# Replacements in a nanobody against a bacterial T9SS type A sorting domain-containing protein

The starting design is a 117-residue nanobody modelled against the strands and adjoining loops of a bacterial T9SS type A sorting domain-containing protein.

Target: MKKFVFTFFILLSLANAKINLDVESTVIPKNQSAIIYAYSHKPSILSVYDNSGRIIYNFLNIGNNVYKLQLSKQGLYIIILKEKETNEMKKFILVLP

Starting nanobody: QVQLQESGGGLVEAGGSLRLSCLGSGLISSLLYMGWFRQAPGKEREFVASISLRFGITNYADSVKGRFTISRDNAKNTVYLQMSSLKPEDTAVYYCAGARDFEFDVWGQGTQVTVSS

Modelled complex:
């Protein structure tokens, strides 16, 4: 069922693995930390932008990591995980009032 | 230009601790990240730890998580690697490195760490 389909996509994704980015919740209350899951085999940069395009976080990711980041202001944030070449993934987090 | 100089390497018994230092000089403000790599004889250089210089976010290789801590003293332009619970497998030349973008392109000369059983 869903578990088998999910396992199949994971195995297929690992066979073509470049990077992977996920978030625990796409909507969080104000003052709750954002939980971000990042995987990269090569050095990648994880960036977090607010809706004005300002950089809130910008740091290196290598391997499989879980980040707990503060997003202090309400609004939409864009999370980007990018390798030097063209591989990138994006996720969004909405911080409630 | 940026120059990096490691210190603090040496011989230590298994289970011991050692603190490596990396002093940066020159145009340090051009770096976004600093980190530590290591290379054992006959092996490829491998990532150990990194720190974002602006945000203080740290990243570690799985093999050192829970045992090593990277930190920075902004006032002294120095990055540290506190190594604890050392194992013979940690024996390597440790390199400090800096990155201006996606890759580490500034390197120190390395400092030898030897962990005896």
């Amino acid at each position: 069922m869903k578990k088998f389909v999910f396992t199949f996509f994971i195995l297929l994704s690992l066979a073509n693995a470049k990077i992977n980015l996920d978030v625990e919740s796409t909507v969080i209350p104000k003052n709750q930390s954002a939980i971000i899951y990042a995987y990269s085999h090569k050095p990648s940069i994880l960036s977090v932008y607010d809706n004005s395009g300002r950089i809130i976080y910008n740091f290196l990711n290598i391997g499989n990591n879980v980040y707990k980041l503060q997003l202090s202001k309400q609004g939409l944030y864009i999370i980007i995980l990018k390798e030097k070449e063209t591989n990138e993934m994006k996720k969004f987090i909405l911080v409630l009032p | 230009q940026v120059q990096l100089q490691e210190s603090g390497g040496g011989l230590v018994e298994a289970g011991g601790s050692l603190r490596l230092s990396c002093l940066g000089s020159g145009l340090i403000s051009s770096l976004l990240y600093m980190g530590w790599f290591r290379q054992a004889p006959g092996k490829e250089r491998e990532f150990v730890a990194s720190i974002s210089l602006r945000f203080g976010i740290t990243n570690y290789a799985d093999s050192v998580k829970g045992r090593f801590t990277i930190s920075r003293d902004n006032a002294k332009n120095t990055v540290y690697l506190q190594m604890s619970s050392l194992k013979p497998e940690d024996t390597a030349v440790y390199y400090c490195a800096g990155a201006r973008d996606f890759e580490f392109d500034v390197w120190g000369q390395g400092t030898q760490v030897t962990v005896s059983s």

Numbering is sequential along each chain. The nanobody's CDR1 and CDR2 lie along the target strand from Ile56 to Leu60, its framework Phe47 meets target Ile62, and CDR3 reaches target Ile45 and Lys82 to Lys84. All structures and effects here are computed, not measured in experiments.

Each step makes replacements in the working design, the best nanobody so far, and is compared with it.

## Step 1: I57Q and D101L

Ile57 in CDR2 rests against target Phe59 and Tyr67, while Asp101 in CDR3 grazes target Ile45. With glutamine and leucine in their places, predicted affinity falls. No reliable pose emerges. A polar amide may suit the aromatic patch poorly, though either replacement could be responsible.

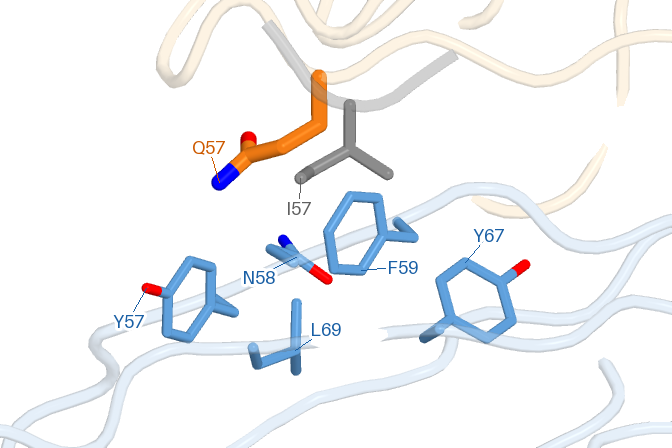
I57Q near target Phe59 and Tyr67, with the old side chain gray, the new one orange and target residues blue. Dashes in these pictures mark polar contacts in a single prediction; the text goes by what most predictions agree on, which may be fewer bonds.

## Step 2: S50R and F102S

The nanobody's Ser50 brushes target Leu60, and its Phe102 lies against target Ile45, Lys82, Glu83 and Lys84. The pair is predicted to be damaging, and the binding mode becomes uncertain. Serine gives up a broad nonpolar surface, while arginine may crowd a greasy spot.

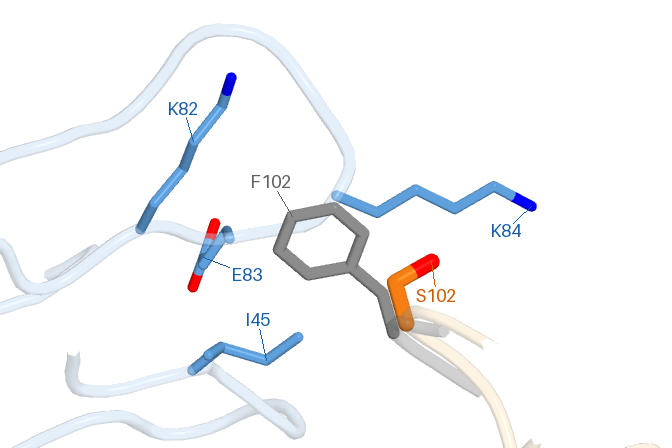
F102S overlaid on the earlier pose, beside target Ile45 and Lys82 to Lys84.

## Step 3: D101N and E103T

Both replacements remove an acid from CDR3: Asp101 is at the edge of target Ile45, and Glu103 forms a salt bridge with target Lys84. This is computed to be unfavorable. The pose is unresolved, but losing the charge pair is a plausible cause.

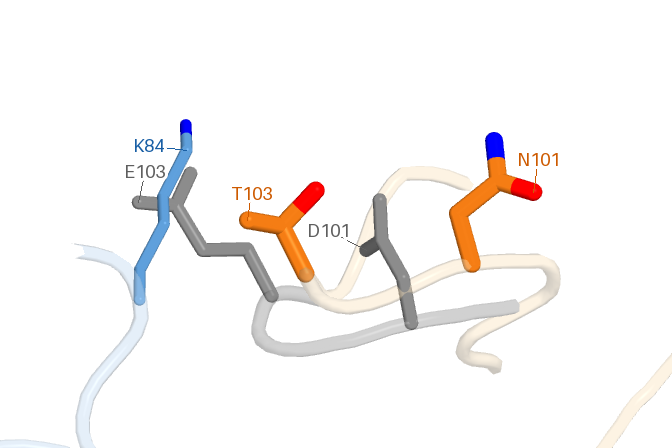
E103T and D101N overlaid on the earlier pose, with target Lys84.

## Step 4: F102V

Valine alone replaces the ring that spans target Ile45 and Lys82 to Lys84. The nanobody is predicted to bind worse and has no dependable placement. In this setting, the smaller side chain probably covers too little of the patch.

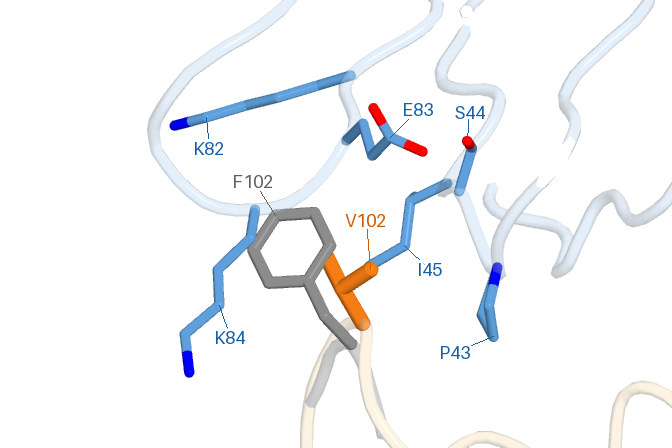
F102V beside target Ile45 and Lys82 to Lys84.

## Step 5: Y33R and I57V

Tyr33 in CDR1 contacts target Phe59 and Leu60, and the nanobody's Ile57 contacts target Phe59 and Tyr67. The modelled interface deteriorates, leaving no trustworthy contacts to read. A long cation and a shortened aliphatic group may both fit poorly around target Phe59.

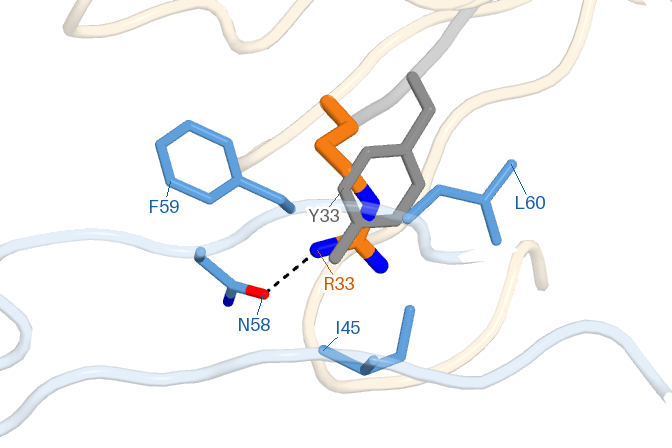
Y33R near target Ile45, Asn58, Phe59 and Leu60.

## Step 6: Y33F and F102V

Tyr33 loses its hydroxyl beside target Phe59 and Leu60, and valine again replaces Phe102 over target Ile45 and Lys82 to Lys84. The combination is predicted to be tolerated, about level with the working design, which stays.

Phe33 adds target Ile45 and Asn58 to its contacts, while Val102 keeps only Ile45 and Lys84. The nanobody's Ser52 gains a hydrogen bond to target Asn58, but contacts with target Tyr67 and Asn64 are lost. Comparison with step 4 suggests that Y33F offsets the valine's cost.

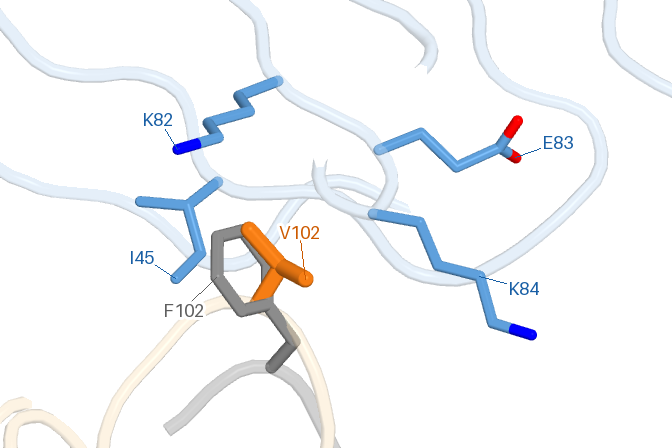
F102V with target Ile45, Lys82, Glu83 and Lys84.

## Step 7: I57M and N59L

In CDR2, Ile57 touches target Phe59 and Tyr67, and Asn59 hydrogen-bonds to target Tyr67 and the Leu60 backbone. Predicted affinity falls with methionine and leucine here. The model cannot place the variant with confidence, so altered shape and lost hydrogen bonds both remain possible reasons.

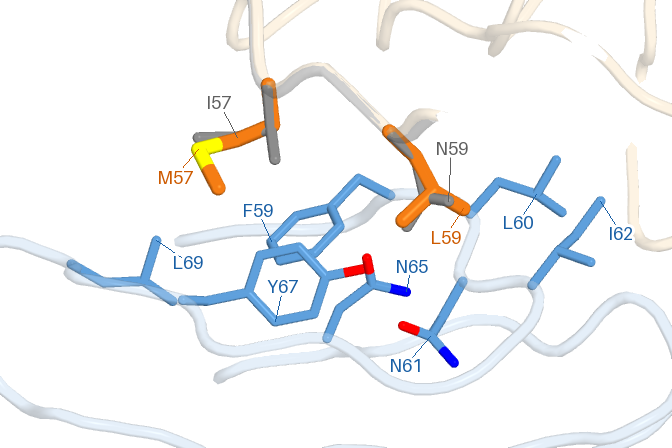
N59L and I57M overlaid on the earlier pose, near target Phe59, Leu60 and Tyr67.

## Step 8: Y33A and F104H

The nanobody's Tyr33 and Phe104 both lean on target Leu60, with Tyr33 also touching Phe59. Alanine and histidine are computed to be unfavorable together, and no clear pose results. Leu60 likely loses nonpolar cover from both sides.

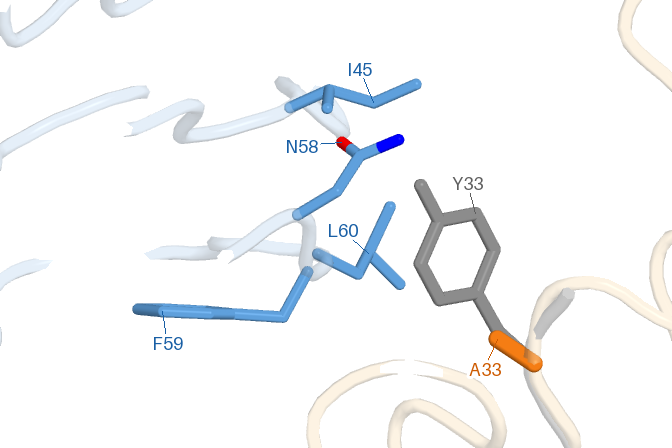
Y33A overlaid on the earlier pose, near target Phe59 and Leu60.

## Step 9: I57L and E103D

These conservative replacements affect Ile57, against target Phe59 and Tyr67, and Glu103, paired with target Lys84. The variant is predicted to bind worse, with an uncertain pose. Since hydrophobicity and charge are preserved, branching or reach may matter.

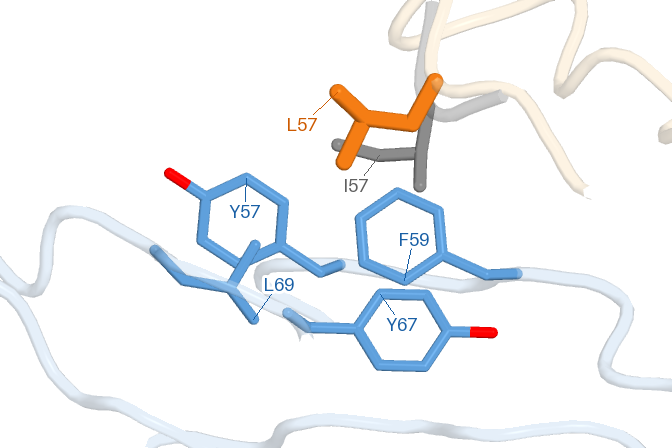
I57L near target Tyr57, Phe59, Tyr67 and Leu69.

## Step 10: Y33H and E103W

Histidine replaces Tyr33 beside target Phe59 and Leu60, and tryptophan replaces the partner of target Lys84. Predicted affinity is about unchanged, and the working design stays. The pose is unreliable, so contacts cannot explain this, but it tentatively suggests that the salt bridge is dispensable.

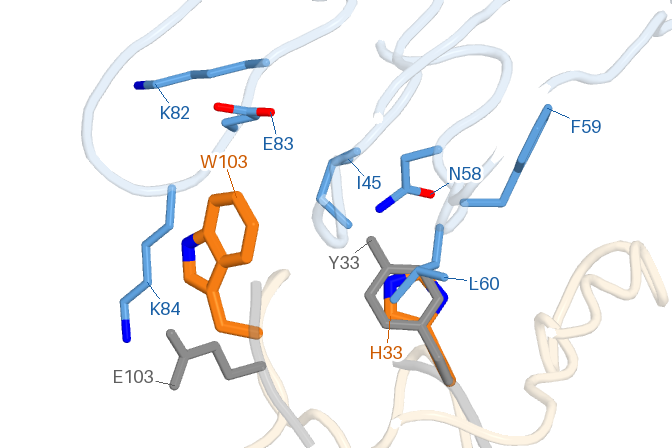
E103W and Y33H with target Phe59, Leu60 and Lys84.

## Step 11: Y33D and F102Y

Tyr33, against target Phe59 and Leu60, becomes a small acid. Phe102, against target Ile45 and Lys82 to Lys84, gains a hydroxyl. The modelled interface improves, and both replacements enter the working design.

Asp33 touches target Leu60 and hydrogen-bonds to its backbone, while Tyr102 trades target Lys82 for Ser44. The nanobody's Leu32 now meets target Ile45, Asn58 and Phe59, although its Lys65 loses a hydrogen bond to the target Asn64 backbone. A shorter residue at 33 may let CDR1 settle closer, but neither replacement is tested alone.

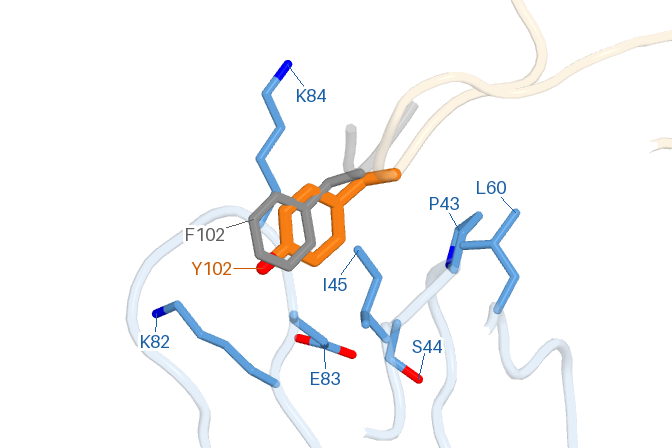
F102Y near target Ser44, Ile45, Glu83 and Lys84.

## Step 12: D33S and N59D

The nanobody's Asp33 and Asn59 both hydrogen-bond to the target Leu60 backbone, and Asn59 also bonds to target Asn65 and Tyr67. Predicted affinity falls sharply, and the pose is no longer dependable. Serine may be too short, and aspartate at 59 cannot donate hydrogen bonds as the amide can.

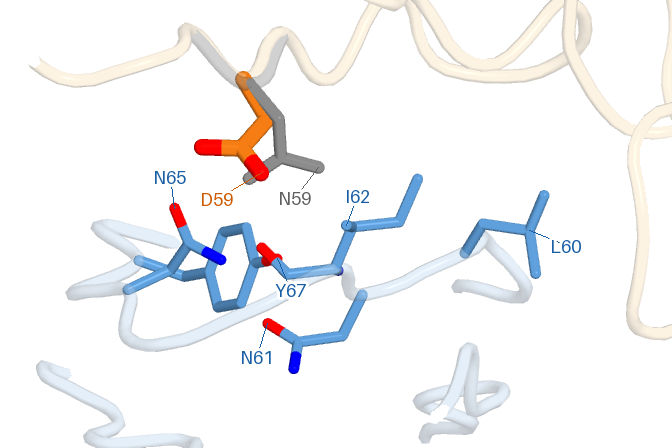
N59D overlaid on the earlier pose, near target Leu60, Asn65 and Tyr67.

## Step 13: S52L and N59F

Both CDR2 residues grow: Ser52 sits against target Phe59, and Asn59 bonds to target Leu60, Asn65 and Tyr67. This is predicted to be severely damaging. With no credible pose to inspect, crowding against the strand is only a likely explanation.

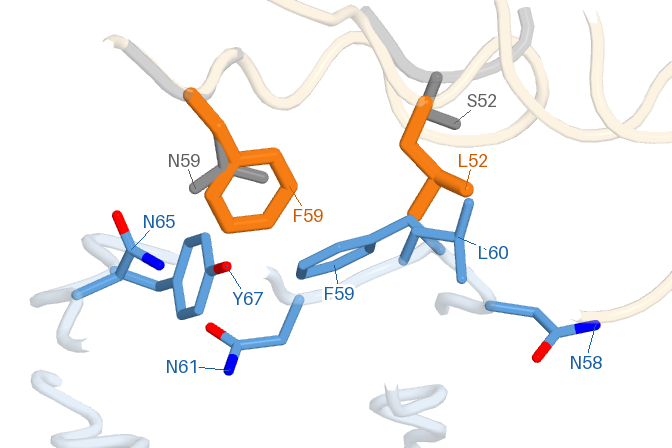
N59F and S52L overlaid on the earlier pose, near target Phe59, Leu60 and Tyr67.

## Step 14: F55W and Y102I

Phe55 in CDR2 covers target Ile56, Tyr57 and Asn58, while Tyr102 meets target Ser44, Ile45, Glu83 and Lys84. The pair is computed to be unfavorable.

Trp55 keeps target Tyr57 and Asn58 and hydrogen-bonds to the Ile56 backbone. Ile102 retains the tyrosine's partners and adds target Leu60. However, the nanobody's Leu32 leaves target Ile45 and Asn58, which may outweigh those gains.

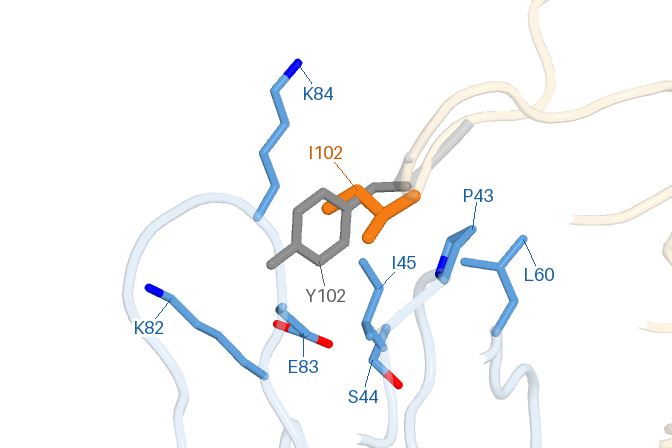
Y102I near target Ser44, Ile45, Leu60, Glu83 and Lys84.

## Step 15: I57R and Y102R

Arginine replaces both Ile57, now against target Tyr57, Phe59, Tyr67 and Leu69, and Tyr102, against target Ser44, Ile45, Glu83 and Lys84. The nanobody is predicted to bind much worse and finds no convincing placement. One charge would enter a hydrophobic cluster, and the other may be repelled by nearby target lysines.

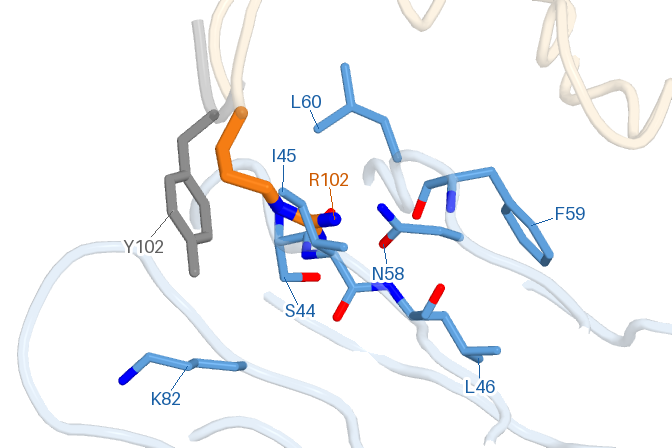
Y102R overlaid on the earlier pose, near target Ser44, Ile45 and Lys82.

## Step 16: N59I

Isoleucine removes the amide that bonds to target Asn65, Tyr67 and the Leu60 backbone. The replacement is predicted to be advantageous and joins the working design.

Ile59 nestles against target Asn61, Asn65 and Tyr67. A close nonpolar fit apparently outweighs the hydrogen bonds. Leucine and phenylalanine here accompanied predicted losses, so isoleucine's branching may matter, although both came with other replacements.

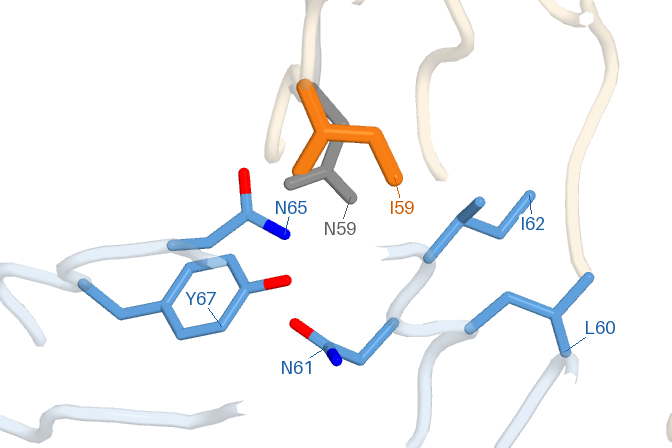
N59I near target Asn61, Asn65 and Tyr67.

## Step 17: F104L

Phe104 in CDR3 lies against target Leu60 and Ile62. With leucine there, the modelled interface deteriorates greatly and the pose becomes doubtful. As this is the only replacement, the ring's size or flat shape seems important beyond simple hydrophobicity.

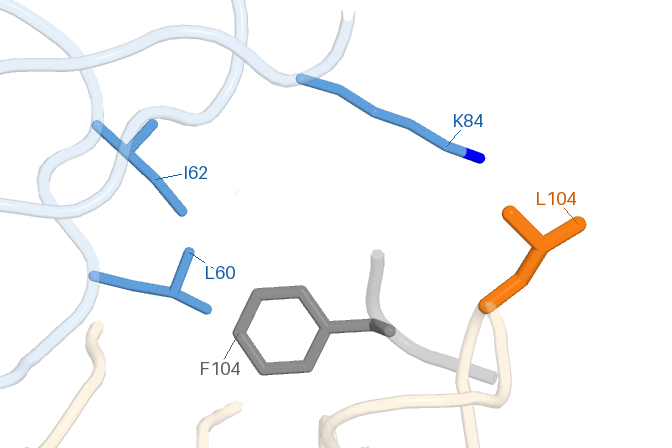
F104L overlaid on the earlier pose, near target Leu60 and Ile62.

## Step 18: S52L and Y102I

The nanobody's Ser52 adjoins target Phe59, and its Tyr102 contacts target Ser44, Ile45, Glu83 and Lys84. Predicted affinity falls steeply, with no secure pose. Ile102 allowed a defined complex in step 14, whereas both Leu52 variants lack one, which suggests limited room at 52 without proving it.

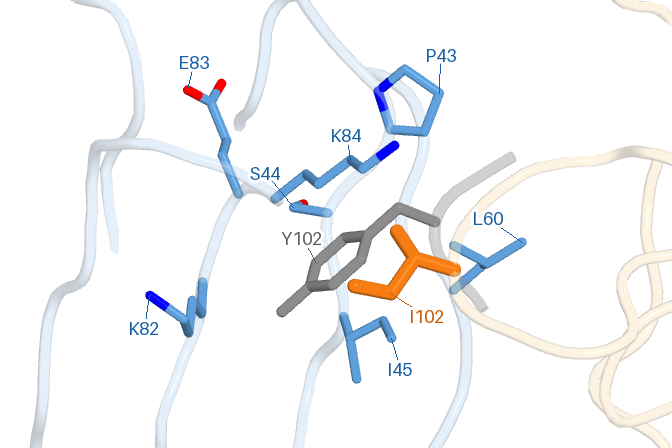
Y102I overlaid on the earlier pose, near target Ser44, Ile45 and Lys84.

## Step 19: A99F and Y102F

Ala99 in CDR3 only skims target Leu60, and Tyr102 touches target Ser44, Ile45, Glu83 and Lys84. With phenylalanine at both positions, the nanobody is predicted to bind far better and becomes the working design.

Phe99 reaches target Pro43, Ile45 and Leu60, and Phe102 exchanges target Ser44 for Lys82. The nanobody's Asp33 gains target Phe59, its Ile59 gains target Leu60, and its Phe104 trades target Ile62 for Pro43. The new ring at 99 plausibly fills a hydrophobic gap, though its effect is not separated from that of Y102F.

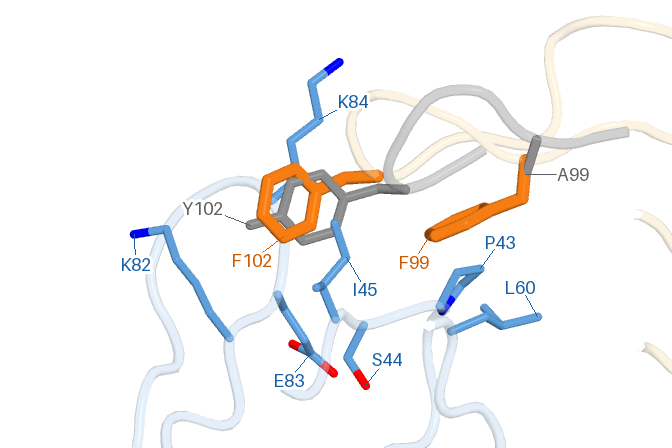
Y102F and A99F near target Pro43, Ile45, Leu60 and Lys84.

## The resulting design

The best design overall comes from step 19 and differs from the start by Y33D, N59I and A99F. Its modelled interface is confident, and its predicted binding is far better than the starting design's.

Final nanobody: QVQLQESGGGLVEAGGSLRLSCLGSGLISSLLDMGWFRQAPGKEREFVASISLRFGITIYADSVKGRFTISRDNAKNTVYLQMSSLKPEDTAVYYCAGFRDFEFDVWGQGTQVTVSS

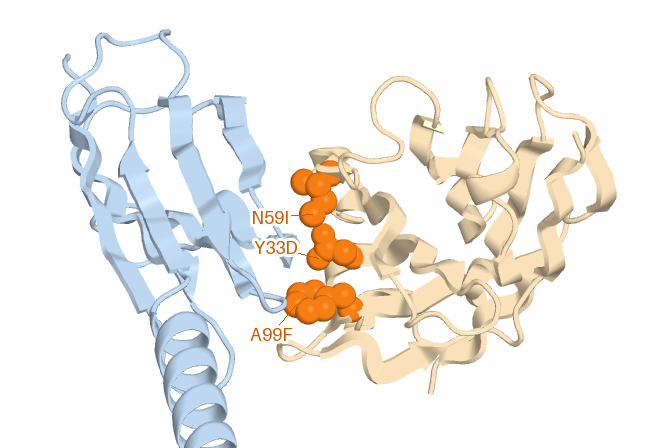
The final complex, with the target pale blue, the nanobody pale orange and side chains that differ from the start as orange spheres.

## What this target wants

The predictions favor broad nonpolar cover of target Pro43, Ile45 and Leu60, supplied by phenylalanines at nanobody positions 99 and 104. They also favor an aromatic ring at 102, between target Ile45 and Lys82 to Lys84. Glu103 pairs with target Lys84, although the evidence that it is needed is mixed.

Along the target's Ile56 to Leu60 strand, the favored nanobody combines Leu32 and Phe55 with a short hydrogen-bond acceptor, Asp33, facing the Leu60 backbone. Isoleucines at nanobody positions 57 and 59 cover the area around target Phe59 and Tyr67, and framework Phe47 meets target Ile62.

The predictions argue against shrinking the ring at nanobody position 104 and, less firmly, the one at 102. Variants that enlarge its Ser52, replace its Ile57 or put arginine into these nonpolar patches are all predicted to bind worse, though each carries a second replacement that may share the blame.